The target is guanylate kinase from Bdellovibrionales.

Target sequence: MQKAFFLIVGPSGVGKTSLIKRLLADFPNKIYDTITCTTRSMRPGEQEGQPYYFLTDQRFMELTKESYFAEWAVVHGYKYGTPKEELEKAWKKGFLIIMDIDIQGAQTLMKNYDLVSIFIHPPHIDSLIKRLNQRDDGKAANLEKRMETAIKEIDLAHKCSYEIVNDNLEDAYAQLKKLVEESLNRL

Starting minibinder sequence: VFKISPEYRRQLRKLKPGFKAIRKALKQARKAARDGDGDDDDEDLDEKLRYIIRSQLEPLRRILQ

Computed backbone of the complex, before any changes:
């Protein structure tokens, strides 16, 4: 059984969420967007499994020690993790899994799984420098963090299976859809 | 297989060595402050580090033009 696994990576705000939503709408019974666990509190309108499985910090840590997660990371002070069981369940049903996660989780999955990684680039590469070049934007540590993020993004992009520039959403989507269709045809 | 334009890739290749040079300069500035006899405080070091970052960003912007 082939395990179709797609990973969408790229800078915040580059359009990853919009691209994934369109894929899910176009392939409603063939593509699965996995449910992850989080330690953040449930918000009004949310429920267990929509959009997350909500855990205590203690329970999350226990599951981490049991190697329950395929990847996990701290994002804005809360833990997020992808259960290995969610991946296996979707593959057993013949789904292509698509994920949009932070750079650290992406590196973990790329190391441990056979997957198709797609880096989505902003239309203009100088946006990375513009963010660094702002005067009076705080302490040197903040400037350094933005620089290190840019280095990690450049490094990750060339390691991905494919790279797409999102200058026009329709063109970027057409490119992504073609890759996904090719993978679906092999299932 | 879709790929980024040759120009976009050339810009990426030019940026990374520039950022790594800044990283090295920051590491050297911190080492010099640690080896010094306590005259620098955190605010003085912070100003030196900010200067290194900003003074080296303009050459990187020229690479894109």
């Amino acid at each position: 059984m082939q395990k179709a696994f797609f990973l969408i990576v790229g800078p915040s705000g580059v359009g990853k969420t919009s691209l994934i939503k369109r894929l899910l709408a176009d392939f409603p019974n063939k593509i699965y967007d996995t449910i992850t666990c989080t330690t953040r509190s449930m918000r009004p309108g949310e429920q267990e499994g929509q959009p997350y499985y909500f855990l205590t910090d203690q329970r999350f840590m226990e599951l981490t020690k049991e190697s329950y997660f395929a990847e996990w990371a701290v994002v804005h002070g809360y833990k997020y993790g992808t259960p290995k069981e969610e991946l296996e369940k979707a593959w057993k049903k013949g789904f292509l899994i698509i994920m949009d996660i932070d750079i650290q989780g992406a590196q973990t999955l790329m190391k441990n799984y056979d997957l198709v990684s797609i880096f989505i680039h902003p239309p203009h590469i100088d946006s990375l420098i513009k963010r660094l070049n702002q005067r009076d934007d705080g302490k040197a540590a903040n400037l350094e963090k933005r620089m290190e993020t840019a280095i990690k993004e450049i490094d990750l992009a060339h390691k991905c299976s494919y790279e797409i520039v999102n200058d026009n959403l329709e063109d970027a989507y057409a490119q992504l859809k073609k890759l996904v269709e090719e993978s679906l045809n092999r299932l | 297989v879709f790929k980024i334009s040759p120009e976009y890739r050339r810009q990426l290749r030019k940026l990374k060595p520039g950022f790594k040079a800044i990283r090295k300069a920051l590491k050297q500035a911190r080492k010099a402050a640690r080896d010094g006899d306590g005259d620098d405080d955190d605010e003085d070091l912070d100003e030196k580090l900010r200067y290194i970052i900003r003074s080296q960003l303009e050459p990187l912007r020229r690479i894109l033009q």

All structures here are predictions, and each verdict on binding is computed from them rather than measured.

The first round makes the binder substitutions F2P/I4V/D46E, and the predicted effect is negative. In the binder's N-terminal loop, proline only grazes target Q175, where phenylalanine packed, and the smaller V4 keeps target E163 but loses H121 and V165. E46, in the second helix, retains the aspartate's contacts. The starting design remains the parent sequence.

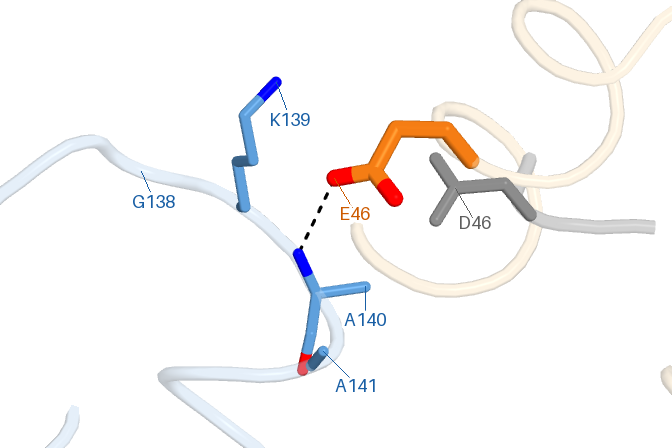
D46E beside target K139 and A140, with the old side chain gray, the new one orange and target residues blue. Only one of the repeated predictions is pictured each time, with dashes for its possible hydrogen bonds; some don't hold up in repeat predictions, and the text doesn't count them.

With F2L/K3R/R23I, the binder is predicted to bind better. L2 packs against target Y162, I164 and L179 as well as Q175, and both L2 and R3 form backbone hydrogen bonds with target E163, plausibly anchoring the loop along that strand. In the first helix, I23 trades a salt bridge with target E148 for packing against E144, M147 and E148. All three substitutions enter the parent sequence.

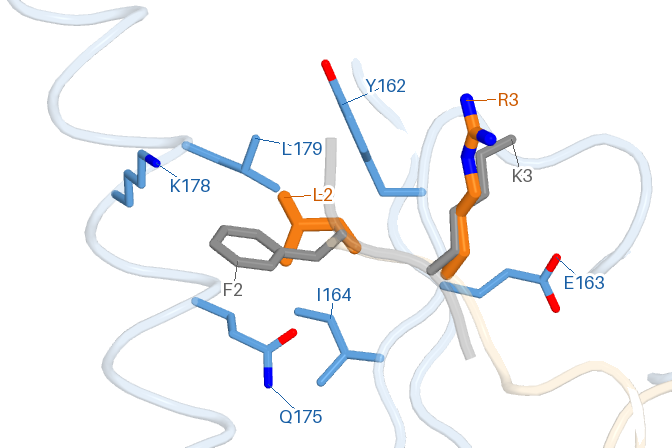
F2L and K3R near target Y162, E163, I164, Q175 and L179.

K20A/D46E leaves predicted binding about the same. Alanine gives up most of the lysine's packing on target I151, while E46 preserves the hydrogen bond to the backbone of target A140. Neither substitution is kept.

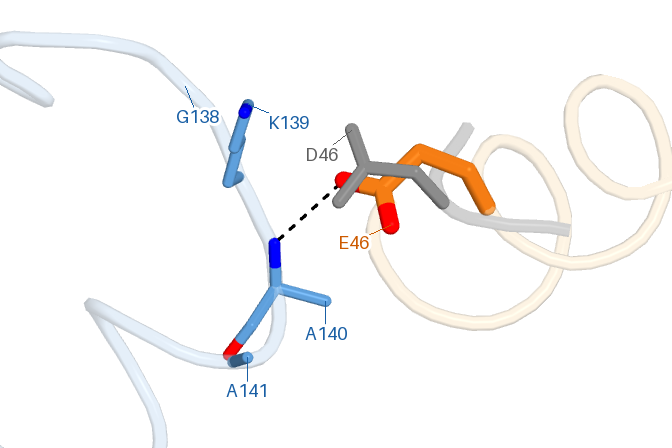
D46E next to target G138, K139, A140 and A141.

The next round, L2W/K20F, yields a design less likely to bind, by the model. Tryptophan reaches target L176 in addition to the leucine's partners, but the backbone hydrogen bond with E163 disappears, perhaps because the bulky ring displaces the loop. F20 packs on target I151, as lysine did. The parent sequence stands.

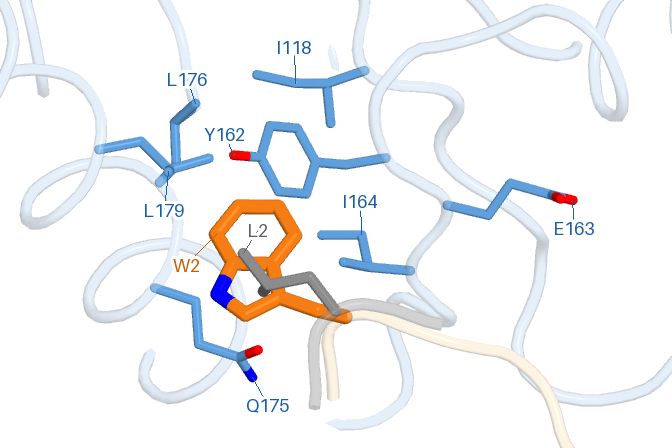
L2W among target Y162, I164, Q175, L176 and L179.

For I23Q/I53F, the predicted effect is negative. The polar Q23 keeps target M147 and gains I151 but leaves E144 and E148. In the second helix, F53 exchanges target A140 for L132, while binder L60 loses target I129. The larger ring may alter how that helix sits, and both isoleucines are retained.

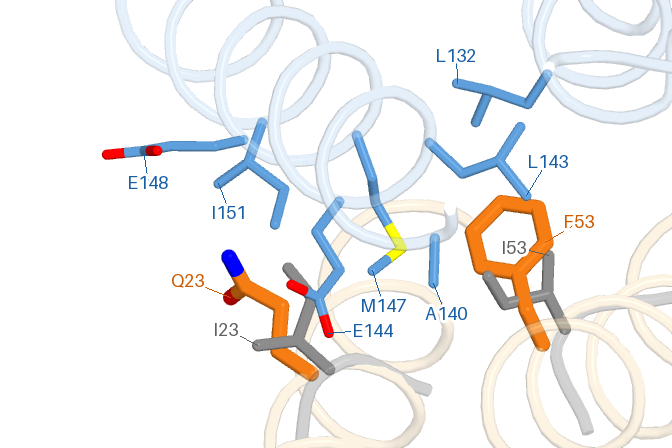
I53F and I23Q around target L132, L143, M147 and I151.

L49S/L60H is predicted to bind far worse and is discarded. Both leucines lie in the second helix, L49 against target A140 and L60 against target I129. Serine makes only glancing contact, and histidine has no lasting partner. Replacing nonpolar side chains with polar ones probably loosens the helix at both sites.

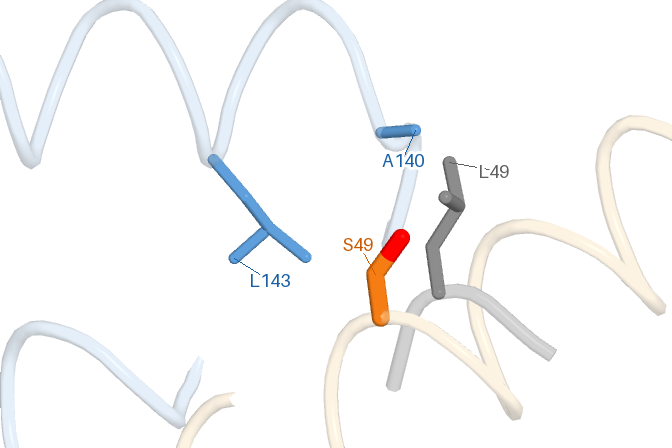
L49S near target A140 and L143, with the old binder overlaid on the new pose.

I4V/Q11K makes the design more likely to bind, by the model. V4 holds target H121 and E163 while losing V165, and K11 packs on target I125 as glutamine did. The gain may come from neighboring binder R3, which now hydrogen-bonds to the backbone of target C160 and S161. The pair joins the parent sequence, although I4V also appeared in the unfavorable first round and cannot be credited alone.

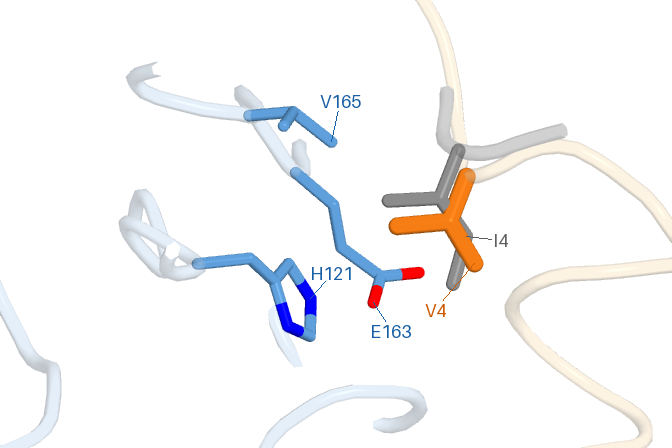
I4V beside target H121, E163 and V165.

Y8N/K16L, in the first helix, has a strongly negative predicted effect. Tyrosine packed on target H121 and I125 and hydrogen-bonded to the backbone of P122, whereas asparagine makes no consistent contact. L16 preserves the lysine's packing but cannot form its salt bridge with target D155. Binder L2 and R3 also lose hydrogen bonds, suggesting that the disruption spreads to the loop. The parent sequence is unchanged.

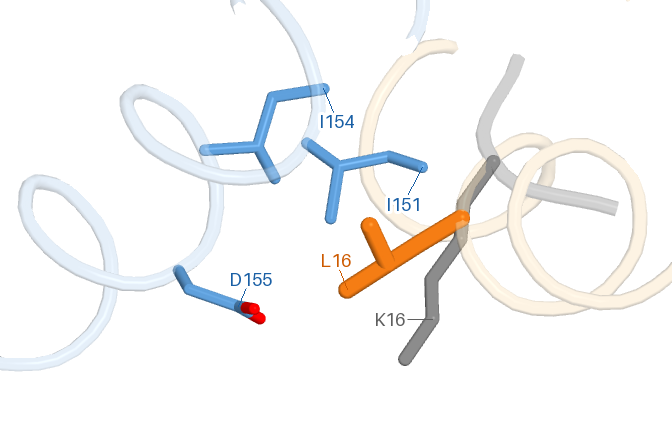
K16L against target I151, I154 and D155.

After L12I/F19M, the binder is predicted to bind much worse. I12 still meets target I125 and I154, and M19 keeps target M147, A150 and I151 but loses L132. Flexible methionine may fill this hydrophobic patch less well than a ring, and β-branched isoleucine suits a helix less well than leucine. Neither is carried forward.

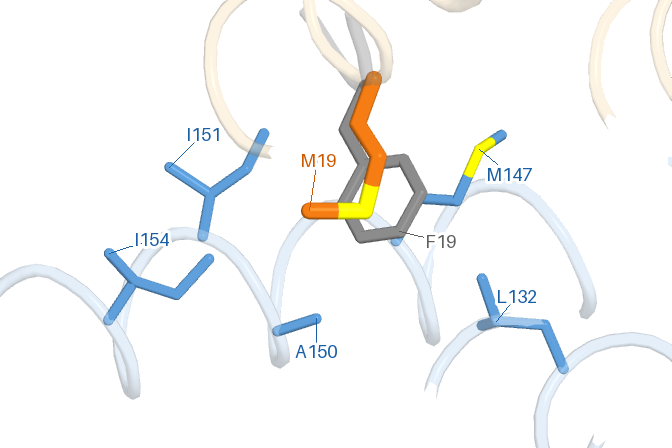
F19M amid target L132, M147, A150, I151 and I154.

The predicted effect of P17E/D46E is positive, and both substitutions pass into the parent sequence. Position 17 has no stable target contact before or after, and E46 keeps its hydrogen bond to target A140 while losing packing on K139. Removing a proline may regularize the first helix, where Y8 gains target V165 and L15 gains target I125. D46E brought no improvement in its earlier combinations, which points tentatively to P17E.

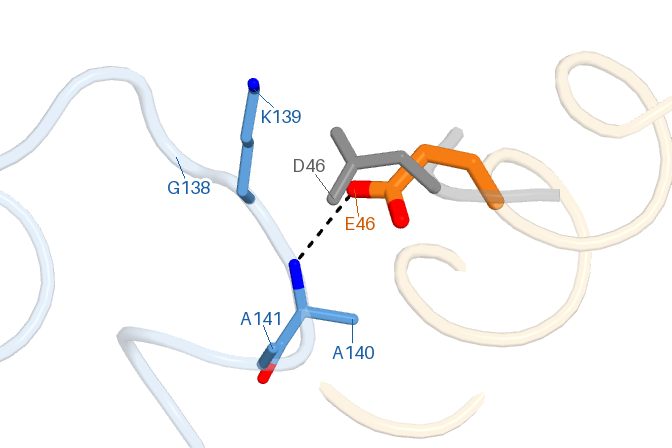
D46E alongside target G138, K139, A140 and A141.

V1I/K20E/L26H is less likely to bind, by the model, and is dropped. I1 loses the backbone hydrogen bond to target Q175, and H26 only brushes target E144, where leucine packed. E20 still meets target I151, but its negative charge may be unwelcome on a target helix carrying E148 and D155.

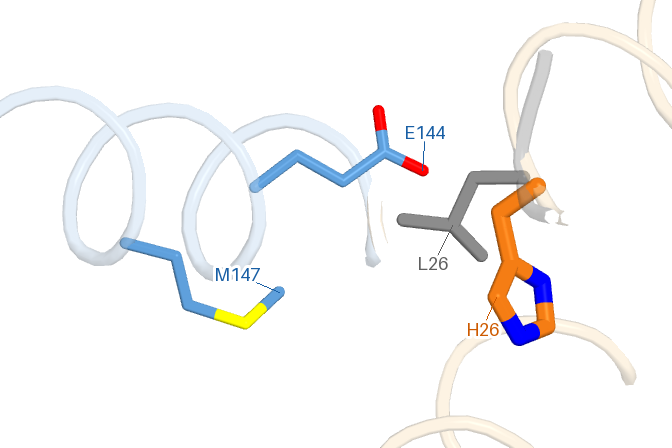
L26H near target E144 and M147.

With L2R/L26M, the predicted effect is neutral. R2 exchanges packing on target Y162 and L179 for Q175 but preserves the backbone hydrogen bond with E163, which may matter more than a hydrophobic side chain here. M26 keeps target E144 and adds A140. The parent sequence stays as it is.

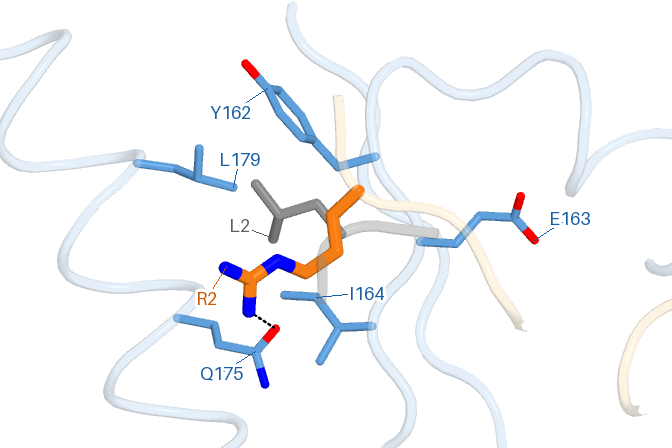
L2R beside target Y162, E163, Q175 and L179.

V1S/K20A/R50L is about as likely to bind as the parent sequence, by the model, and is not adopted. S1 loses the hydrogen bond to target Q175, A20 largely withdraws from target I151, and L50 keeps target A140 while giving up the arginine's hydrogen bond to the G138 backbone. These lost contacts appear dispensable.

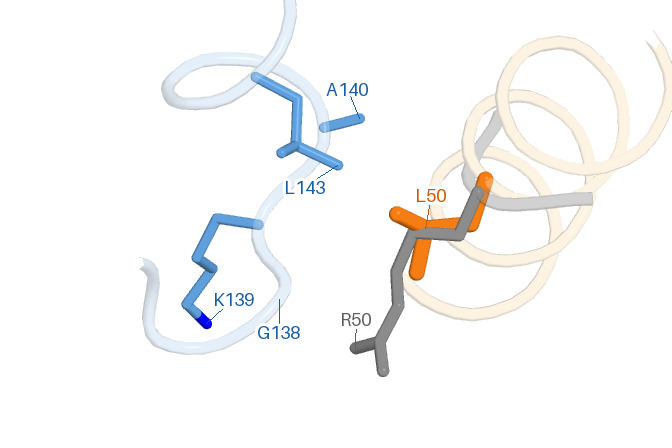
R50L near target G138, K139, A140 and L143.

The Y8F/F19S variant is predicted to bind worse. F8 preserves the tyrosine's packing but, lacking a hydroxyl, loses the hydrogen bond to target P122. The small, polar S19 keeps target M147 and I151 but loses I129, L132 and A150. Either loss could be responsible, and the parent sequence keeps both original residues.

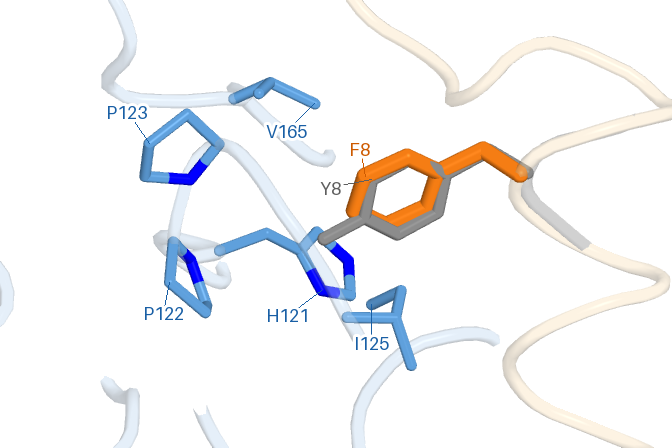
Y8F among target H121, P122, I125 and V165.

V1S/P59K produces little change in predicted binding and is set aside. Serine again forfeits the hydrogen bond to target Q175, and position 59 has no persistent target contact as proline or lysine. Removing a helical proline is therefore no guarantee of a predicted gain.

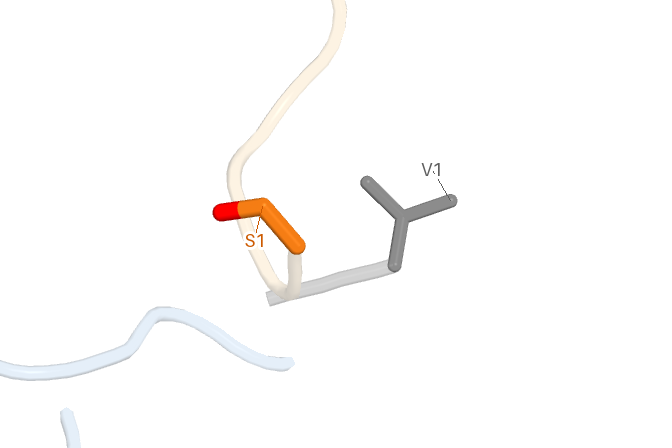
V1S with the old binder overlaid on the new pose and no target residue close enough to draw.

For L2F/L12M/R50V, the predicted effect is neutral. F2 keeps the backbone hydrogen bond with target E163 and adds packing on Q175, while M12 adds target H121 to I125 and I154. V50 keeps target A140 but loses G138. These substitutions seem tolerated, but none enters the parent sequence.

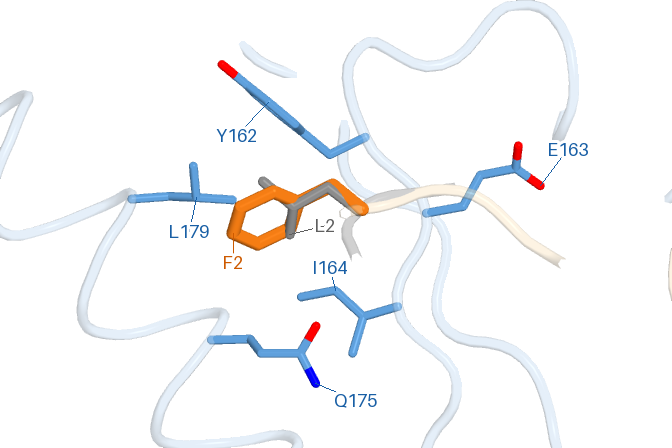
L2F next to target Y162, E163, Q175 and L179.

R9L/L12Y is predicted to bind worse and is not kept. L9 loses the arginine's salt bridge with target E163 and its packing on H158. Y12 retains target I125 and I154 and gains a hydrogen bond to H121, yet binder L2 and R3 lose hydrogen bonds to the target backbone. The missing charge or the added bulk may unsettle the loop.

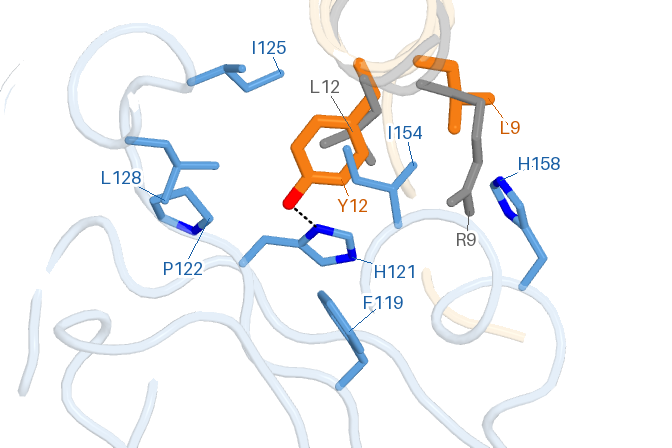
L12Y and R9L near target H121, I125, I154 and H158.

The best design overall comes from round ten, carries F2L/K3R/I4V/Q11K/P17E/R23I/D46E, and is predicted to bind far better than the start, with a confidently modelled interface.

Final sequence: VLRVSPEYRRKLRKLKEGFKAIIKALKQARKAARDGDGDDDDEDLEEKLRYIIRSQLEPLRRILQ

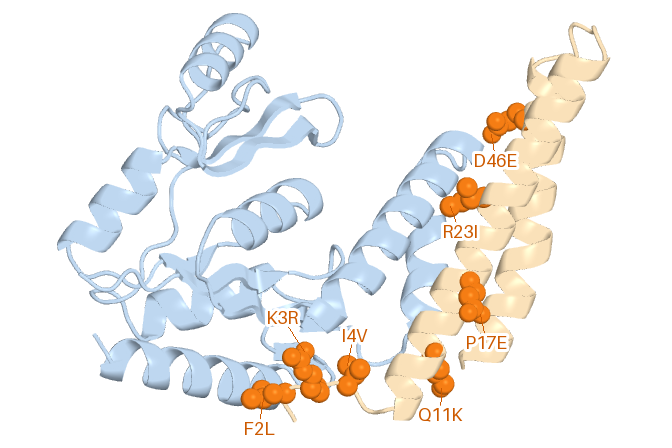
The final complex, with the target pale blue, the binder pale orange and side chains that differ from the start as orange spheres.

For this target, the predictions favor a binder that covers the hydrophobic surface formed by I125, I129, L132, M147, I151 and I154. On the binder's first helix, that means F19, L15, leucine or methionine at 12, and isoleucine at 23, while the second helix contributes the aliphatic L49, I53 and L60. Polar anchors border this packing: binder Y8 hydrogen-bonds to target P122, and binder R9 and K16 pair with target E163 and D155. The binder's N-terminal loop is best held by backbone hydrogen bonds to target C160, S161 and E163, with R3 in place and leucine, phenylalanine or arginine at 2.

Binder positions 1, 50 and 59 appear permissive, and the favored design has glutamate in place of proline at 17. The predictions argue against proline or tryptophan at 2, polar replacements at 19, 49 and 60, and removal of the anchors at 8, 9 and 16. Because every round combines substitutions, each single-position preference remains an inference.